# Fitting a nanobody to a bacterial NYN domain protein

Target, a bacterial NYN domain-containing protein: MQKPLDNFAYIDNTNLYKGCKAEGFKVDYIKFRRYLTERHKVKIAYMFIGFVAGNEEMYKQFQEWGYTLIFKPTIPNEGAIKGNCDAELVLQATIDFYEKKYEQAIIVTSDGDFACLVKFLQKSNSLGAILSPRLSERCSSLLKRIGVKITFLPEVKNLIEYIK

Starting nanobody: QVQLQESGGGLVQPGGSLRLSCAASGRVDSIIIASWFRQAPGKEREFVATAIWVLGMIFYADSVQGRFTVSRDNAKNTVYLQMNSLKPEDTAVYYCAIFAQVSPGRFKYYWGQGTQVTVSS

Co-folded model of the target and the binder:
């Protein structure tokens, strides 16, 4: 038997950031990257994020902290297009599955727009975890009805929260 | 070896319709993912649509949402882009790309050479 591959994480960063903030805390991205490595064997942490001019230092910091950034496409004067970040995340995770790049995928979202991807990964025995930035009552029912274990990040905030 | 040929482009008046075809020649067991991109003169290539049929998910750029539809005919190894309510801003060379199973356990990406769509009054 060959050694198991490591896992990849697929992070909807807007959902992560806004979800944790809505639950009363800020994510420490250094602690979160460590959490992904230690708890989920994540080798590559893909962060799907919109490109905003003027934020280049923040993007450099995310890369230095161990995230691989994938910028969702935007159209000038319209900002981030609903569904485009979703498209890039779903596309990358699906191609990586067929190319056998990871043992299991870690999907970081509370958004039901990813339910079809999660179902596919579960059926293929390639779903490692769903990490929801929101507590259960505010996590999408579409994700919860799949019947897979969801880790609710507010319940482990002591491991990942930013403390000034 | 798989090759993609786009067809169905041409000149059309604003408000008109065109259906682009992207036919794969050679051995293709199934088309897993298909994408359409476009490039207007002097501009960078932009996303139009991506269909991930294995997941039942189709994504469209906001500029074409509700006007364009992606579909496929697996028996013909062909992907389609139905373009309705065309606008001058849709003028571009349209490219298809597919991620396909070419044999058991073997998957490859292919890009077409493009087809011109011109929408003018």
């Amino acid at each position: 038997m060959q050694k198991p591959l490591d896992n990849f994480a697929y992070i909807d960063n807007t959902n992560l950031y806004k979800g944790c903030k809505a639950e009363g805390f800020k994510v420490d991205y250094i602690k979160f990257r460590r959490y992904l490595t230690e708890r989920h064997k994540v080798k590559i942490a893909y962060m799907f994020i919109g490109f905003v001019a003027g934020n280049e230092e923040m993007y450099k910091q995310f890369q230095e902290w161990g995230y691989t950034l994938i910028f969702k496409p935007t159209i000038p004067n319209e900002g981030a297009i609903k569904g485009n970040c979703d498209a890039e995340l779903v596309l990358q995770a699906t191609i990586d599955f067929y190319e056998k790049k990871y043992e299991q995928a870690i999907i970081v979202t509370s958004d039901g727009d990813f339910a079809c991807l999660v179902k596919f990964l579960q059926k293929s025995n390639s779903l490692g975890a769903i990490l929801s930035p929101r507590l259960s009552e505010r996590c999408s029912s579409l994700l919860k009805r799949i019947g897979v274990k969801i880790t609710f990040l507010p319940e482990v905030k002591n491991l990942i929260e930013y403390i000034k | 070896q798989v090759q993609l040929q786009e067809s169905g482009g041409g000149l059309v008046q604003p408000g008109g319709s065109l259906r682009l075809s992207c036919a794969a020649s050679g051995r293709v067991d199934s088309i897993i993912i298909a994408s359409w991109f476009r490039q207007a003169p002097g501009k960078e290539r932009e996303f139009v649509a991506t269909a991930i049929w294995v997941l039942g998910m189709i994504f469209y750029a906001d500029s074409v949402q509700g006007r364009f539809t992606v579909s496929r005919d697996n028996a013909k190894n062909t992907v389609y882009l139905q373009m309705n309510s065309l606008k001058p801003e849709d003028t571009a060379v349209y490219y298809c790309a597919i991620f396909a199973q070419v044999s058991p356990g073997r998957f490859k990406y292919y890009w077409g050479q493009g087809t011109q769509v011109t929408v003018s009054s």

The site is mostly helical and hydrophobic. One stretch of the target presents A87, V90, L91, T94, I95, Y98 and E99, and another adds C116, L117 and F120. The nanobody meets this surface with its three binding loops, CDR1, CDR2 and CDR3. Residues are numbered sequentially along each chain, without an antibody numbering scheme.

All structures and binding effects described here are computed predictions, not measurements. Each step makes substitutions in the working design, meaning the best binder so far, and is compared with it.

## CDR2 and its neighbours on the helical face

Binder I52 in CDR2 rests against target V90 and L91, while F107 in CDR3 touches target Y98. Is predicted binding preserved, improved or reduced following I52->H/F107->L?

Greatly reduced, and the starting design stays. The variant cannot be placed reliably on the target, so its contacts are unknown. A polar histidine ring may suit two aliphatic neighbours poorly, but either substitution could be responsible.

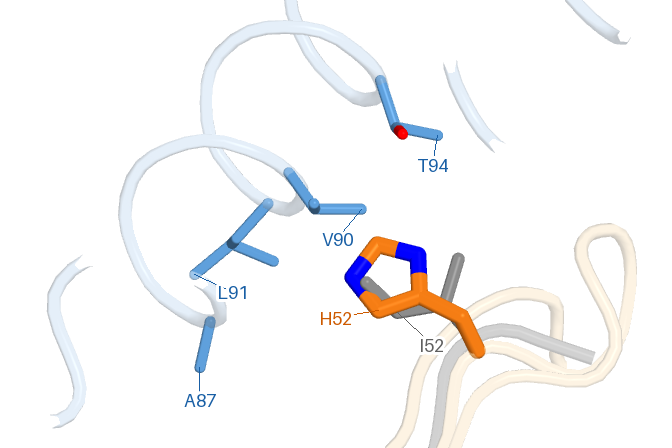
I52->H is shown beside target A87, V90, L91 and T94, with the old side chain gray, the new one orange and target residues blue. These views use one predicted model apiece and draw its polar contacts as dashes; some don't hold up in repeat predictions, and the text doesn't count them.

Assume I52->W alone is introduced at that same contact with target V90 and L91. Is binding predicted to drop?

Yes, steeply. No dependable bound arrangement emerges, and I52 is kept. Tryptophan is hydrophobic too, so the likely problem is shape: its double ring may not fit where isoleucine lies against the helix.

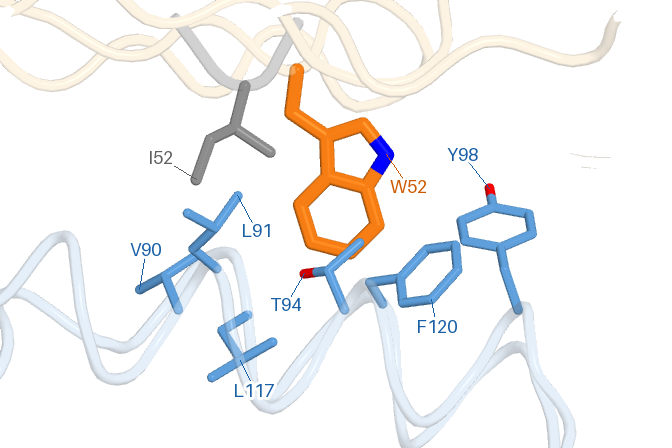
I52->W is shown among target V90, L91, T94, Y98, L117 and F120.

Binder V54, also in CDR2, touches target F120. What happens to affinity when V54->W is introduced?

Predicted affinity falls sharply, and the substitution is dropped. The binder's position becomes uncertain. Although an aromatic neighbour can favor another ring, there may be too little room here for one this large.

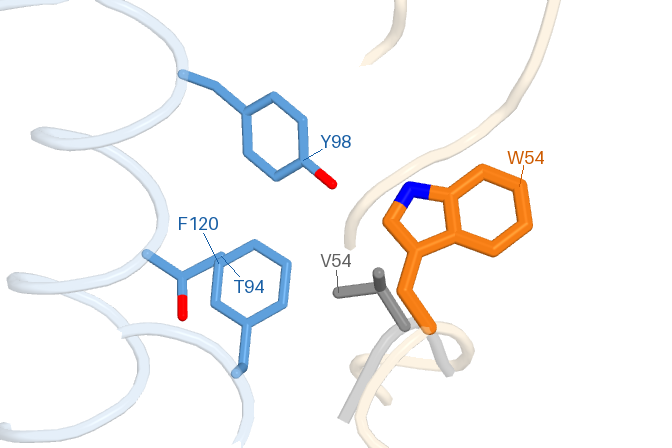
V54->W is shown with target T94, Y98 and F120.

Binder F59 in CDR2 covers target D86, A87 and V90, next to where I52 meets target V90 and L91. Would I52->F/F59->V likely compromise the binder's hold?

Yes, the predicted hold is far weaker, with no trustworthy placement, and neither substitution is kept. The pair may crowd position 52 while leaving a gap at 59, though the two effects cannot be separated.

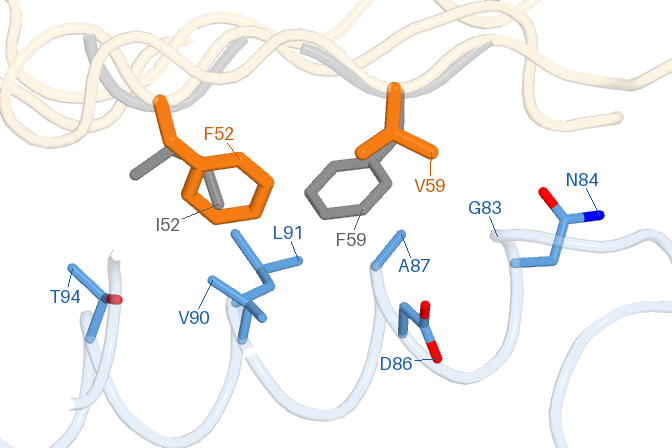
I52->F/F59->V is laid onto the earlier design's pose, near target D86, A87, V90, L91 and T94.

Binder I32 in CDR1 touches target Y98, V54 touches target F120, and L55 lies against target L117 and F120. True or false: with I32->F/V54->W/L55->M, the binder is predicted to bind less well than the working design?

True, by a wide margin, and all three are discarded. The modelled complex is too uncertain to read. V54->W is damaging by itself and could account for the result, so little is learned about the other two.

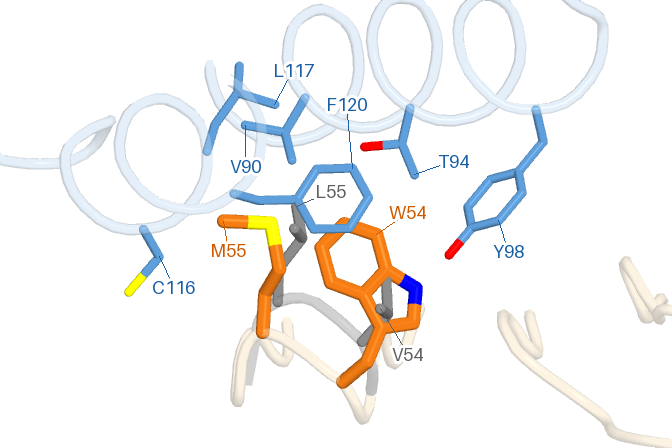
V54->W/L55->M is laid onto the earlier design's pose, near target Y98, C116, L117 and F120.

Binder S30 in CDR1 makes no consistent target contact, while V54 sits against target F120. Does S30->E/V54->P hurt binding?

No, it is predicted to help, and both substitutions enter the working design. P54 keeps target F120 and also reaches target Y98, while binder I52 gains target T94. E30 still has no stable partner. Proline's compact ring restricts the backbone and may hold CDR2 in a better-fitting shape, although a contribution from E30 cannot be excluded.

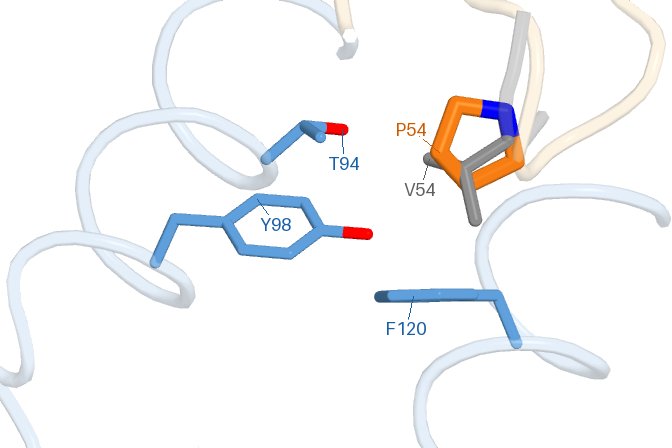
V54->P is shown with target T94, Y98 and F120.

Binder I52 now meets target V90, L91 and T94, and M57 in CDR2 meets target V90 and C116. Is predicted binding preserved, improved or reduced following I52->Y/M57->V?

Heavily reduced, so the working design stands. No credible bound position is found, as with every other aromatic ring tried at 52. Crowding there is a plausible cause, and the shorter valine at 57 may add to the loss.

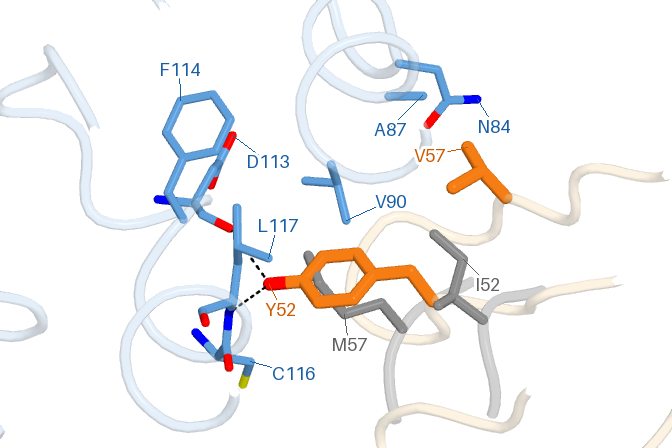
I52->Y/M57->V is shown near target A87, V90, D113, C116 and L117.

## CDR3 and CDR2 around target I95 and Y98

Binder P54 touches target Y98 and F120. In CDR3, F107 touches target Y98 and Y109 touches target I95. Assume P54->I/F107->V/Y109->G is introduced. Is binding predicted to drop?

Yes, a long way, and none of it is carried forward. The binder shifts: I54 keeps only target F120, G109 has no lasting contact, and I52 loses target T94, though V107 still reaches target Y98. The contacts that arrived with proline leave with it, which supports a role in shaping CDR2. Losing the ring at 109 may also matter.

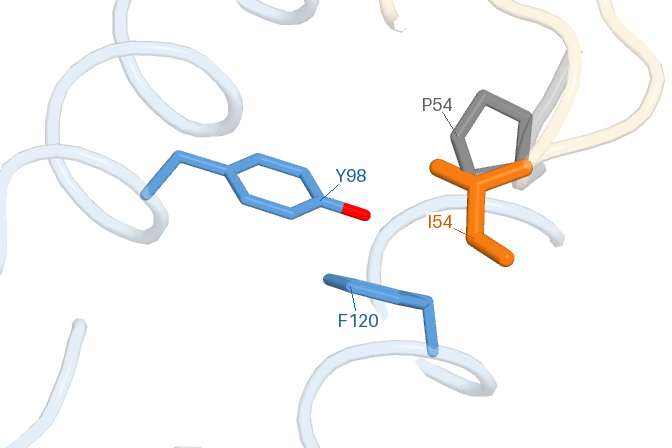
P54->I is shown with target Y98 and F120.

Binder I52 lies on target V90, L91 and T94, and F107 on target Y98. What happens to affinity when I52->T/F107->N is introduced?

Computed affinity falls greatly, and the pair is rejected. The binder adopts a different pose in which neither new residue consistently touches the target. Small polar side chains probably cannot replace the hydrophobic surface buried at one or both positions.

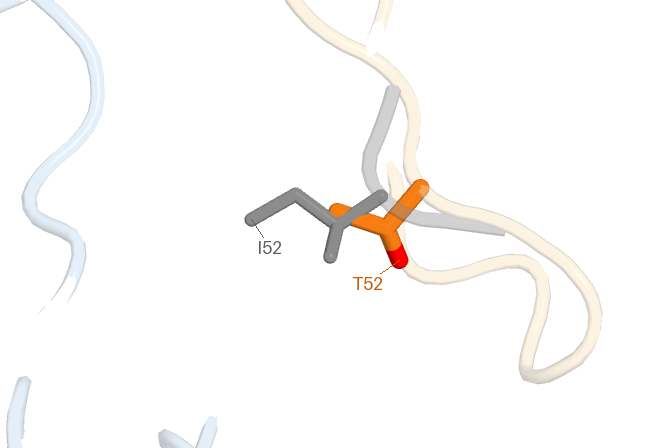
I52->T is shown with the old binder laid onto the new pose and no target residue drawn.

In the binder's CDR3, F99 spans target I95, Y98 and E99, Y109 touches target I95, and S103 has no regular partner. Would F99->Y/S103->A/Y109->R likely compromise the hold?

Unlikely; the hold is predicted to tighten, and all three join the working design. Y99 touches target I95 and Y98, R109 only grazes target I95, and A103 remains out of steady contact. These contacts do not explain the gain. Arginine's positive charge may complement target E99, but no substitution here is isolated.

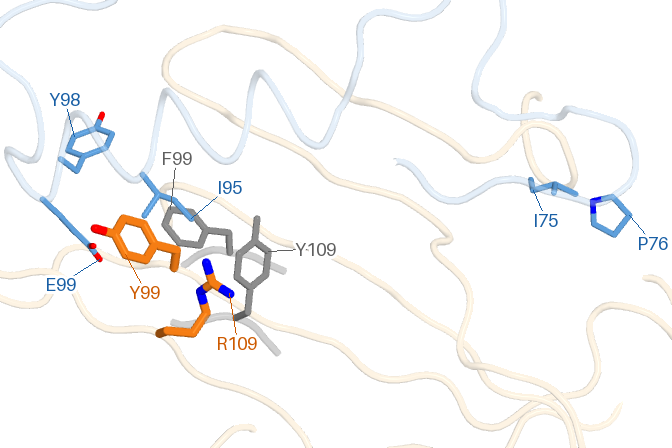
F99->Y/Y109->R is shown near target I75, P76, I95, Y98 and E99.

## The CDR2 patch and the flanking loops

Binder P54 contacts target Y98 and F120, L55 contacts target L117 and F120, and F59 covers target D86, A87 and V90. True or false: with P54->A/L55->F/F59->S, the binder is expected to bind less well than the working design?

True, far less well, so the set is dropped. F55 spreads across target V90, C116, L117 and F120, but A54 only brushes proline's partners, S59 loses steady contact, and M57 lets go of target C116. Wider contact at one position apparently cannot offset lost packing around it.

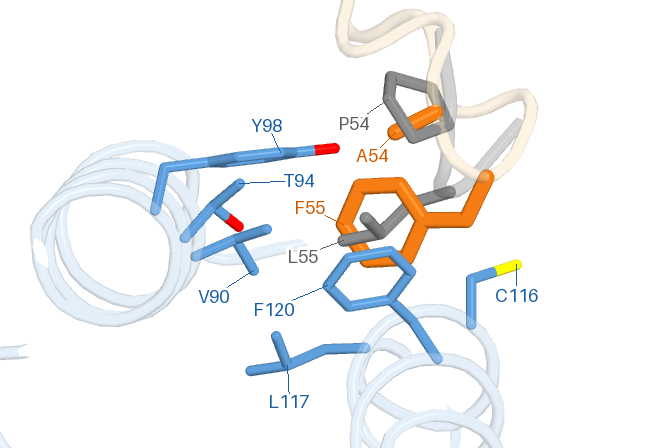
P54->A/L55->F is shown with target V90, T94, Y98, C116, L117 and F120.

Binder D29 in CDR1 has no consistent contact with the target. Does D29->L hurt binding?

No, predicted binding is essentially unchanged, and the working design keeps D29. Leucine finds no stable partner either. Extra hydrophobic surface presumably helps only where the target can bury it.

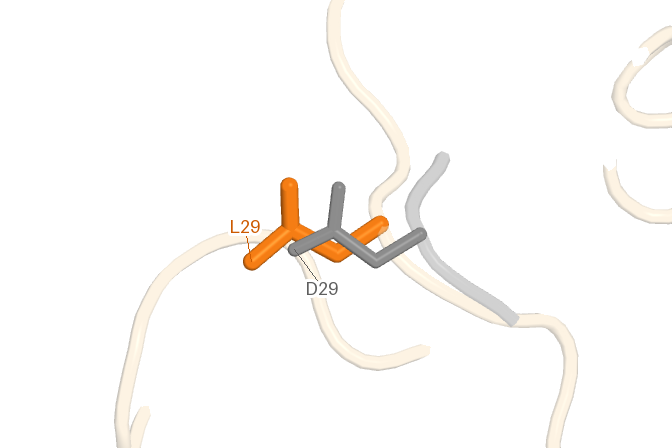
D29->L is shown with no target residue near enough to draw.

Binder Y99 rests on target I95 and Y98. Is predicted binding preserved, improved or reduced following Y99->W?

Reduced, and tryptophan is not adopted. W99 keeps both partners and adds target E99, so the contacts alone do not explain the loss. The larger, rigid ring may fit awkwardly against the helix.

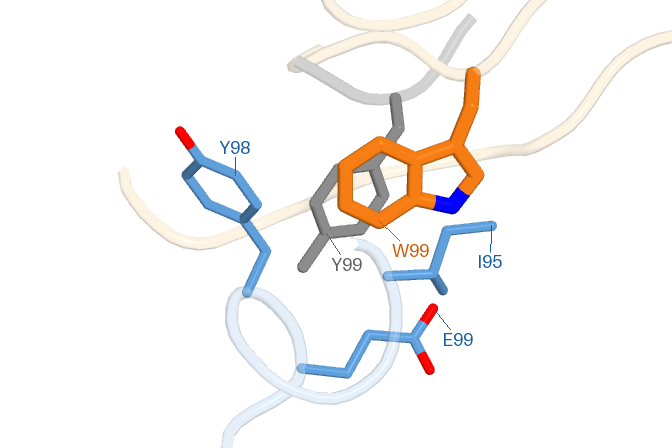
Y99->W is shown with target I95, Y98 and E99.

Binder L55 lies against target L117 and F120, and F59 against target D86, A87 and V90. Assume L55->D/F59->Y is introduced. Is binding predicted to drop?

Yes, severely. The variant has no reliable docked position and is set aside. Burying a charged aspartate against leucine and phenylalanine is a likely cost, although the added hydroxyl at 59 is not tested separately.

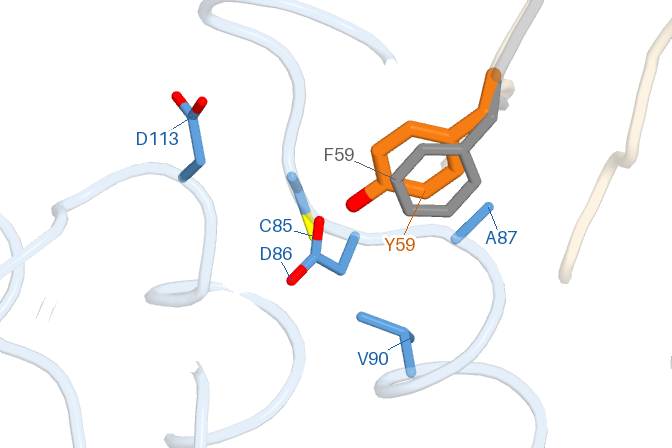
F59->Y is laid onto the earlier design's pose, near target C85, D86, A87, V90 and D113.

## Along the helix from target V90 to E99

Binder I33 in CDR1 touches target L91 and I95, M57 touches target V90 and C116, and F107 touches target Y98. What happens to affinity when I33->V/M57->Y/F107->Y is introduced?

Predicted affinity holds about steady, and the working design is left as it is. Y57 keeps methionine's partners, adds target L117, and hydrogen-bonds to the target backbone at D113, C116 and L117. V33 loses target I95, while Y107 keeps target Y98. Gains and losses may cancel, or the new hydrogen bonds may merely replace bonds to water.

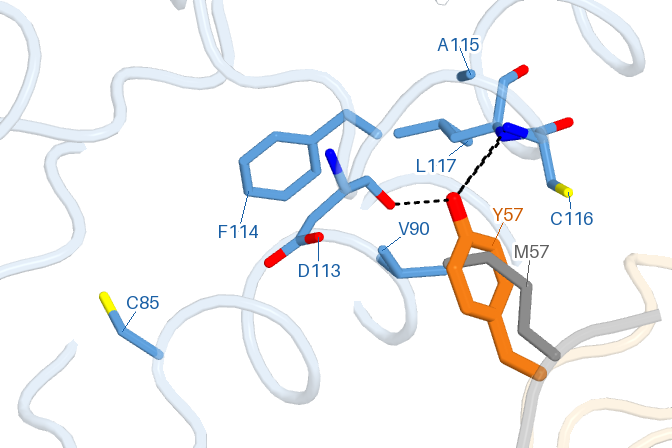
M57->Y is shown near target C85, V90, D113, C116 and L117.

Binder I52 meets target V90, L91 and T94, P54 meets target Y98 and F120, and F107 also meets target Y98. Would I52->L/P54->V/F107->A likely compromise the hold?

Yes, the modelled hold weakens, and these substitutions are left behind. The binder moves, with L52 losing target V90, V54 only skimming target Y98 and F120, and A107 out of steady contact. All three remain nonpolar, which suggests that branching and size matter as well as hydrophobicity.

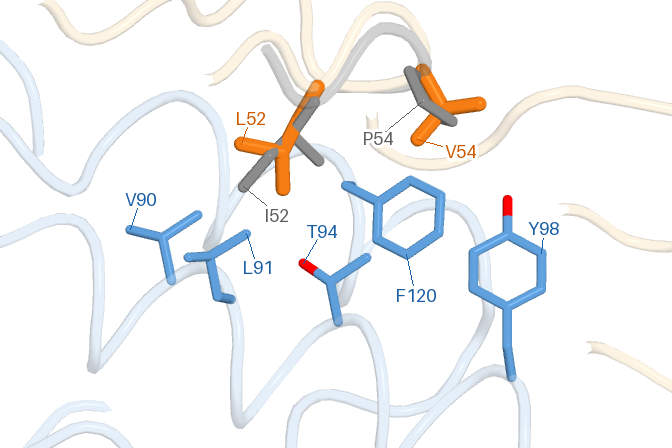
I52->L/P54->V is shown with target V90, L91, T94, Y98 and F120.

Binder Y99 still lies against target I95 and Y98. True or false: with Y99->M, the binder is predicted to bind less well than the working design?

False; it is predicted to bind better, and M99 is carried forward. Methionine touches target I95, Y98 and E99. Elsewhere, binder T50 gains target L91 and binder I33 loses target I95. Tryptophan reaches the same partners as methionine with the opposite outcome, so the advantage may lie in a slim, flexible chain that adapts to the helix.

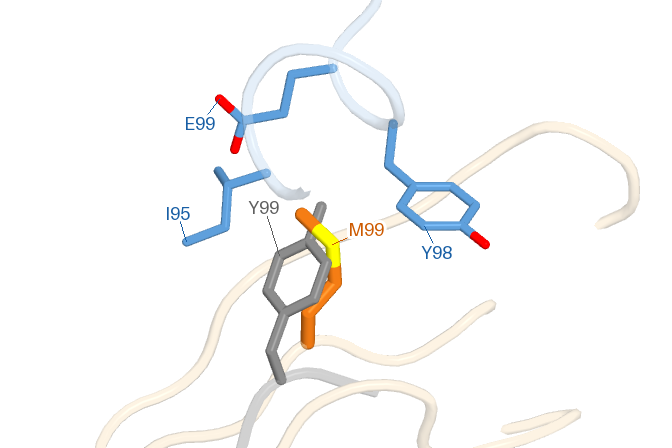
Y99->M is shown with target I95, Y98 and E99.

## The whole interface

The best design overall carries S30->E/V54->P/F99->M/S103->A/Y109->R. It is predicted to bind far better than the starting nanobody, and its interface is modelled with confidence. In this complex, binder R109 rests on target I95 and forms a salt bridge with target E99.

Final nanobody: QVQLQESGGGLVQPGGSLRLSCAASGRVDEIIIASWFRQAPGKEREFVATAIWPLGMIFYADSVQGRFTVSRDNAKNTVYLQMNSLKPEDTAVYYCAIMAQVAPGRFKRYWGQGTQVTVSS

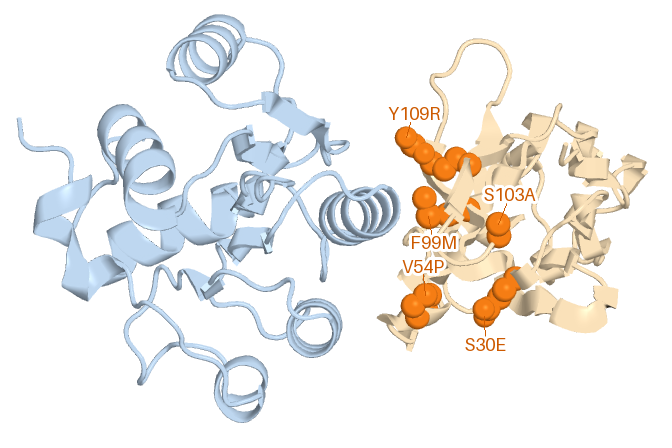
The final complex is shown with the target pale blue, the binder pale orange and side chains that differ from the start as orange spheres.

The predictions favor a closely fitted hydrophobic CDR2. That means isoleucine at binder position 52 against target V90, L91 and T94, and compact proline at 54 against target Y98 and F120. Binder L55 covers target L117 and F120, M57 meets target C116, and the F59 ring lies over target C85, A87 and V90. These last three are only ever changed alongside other positions, so their individual needs are less certain, and tyrosine appears tolerable at 57.

Around that core, the favored design keeps nonpolar I32 and F107 on target Y98, with binder I33 and T50 on target L91. At binder position 99, flexible methionine is preferred to tyrosine, and tyrosine to tryptophan. A positive side chain at 109 plausibly suits target E99, while binder E30 and A103 have no demonstrated role of their own.

The predictions argue most directly against tryptophan at binder positions 52, 54 and 99. Combined substitutions also caution against other rings or polar residues at 52, a negative charge at 55, and small side chains at 59, 107 or 109. On this surface, they favor side chains that match the shape of the helices over those that simply touch more of them.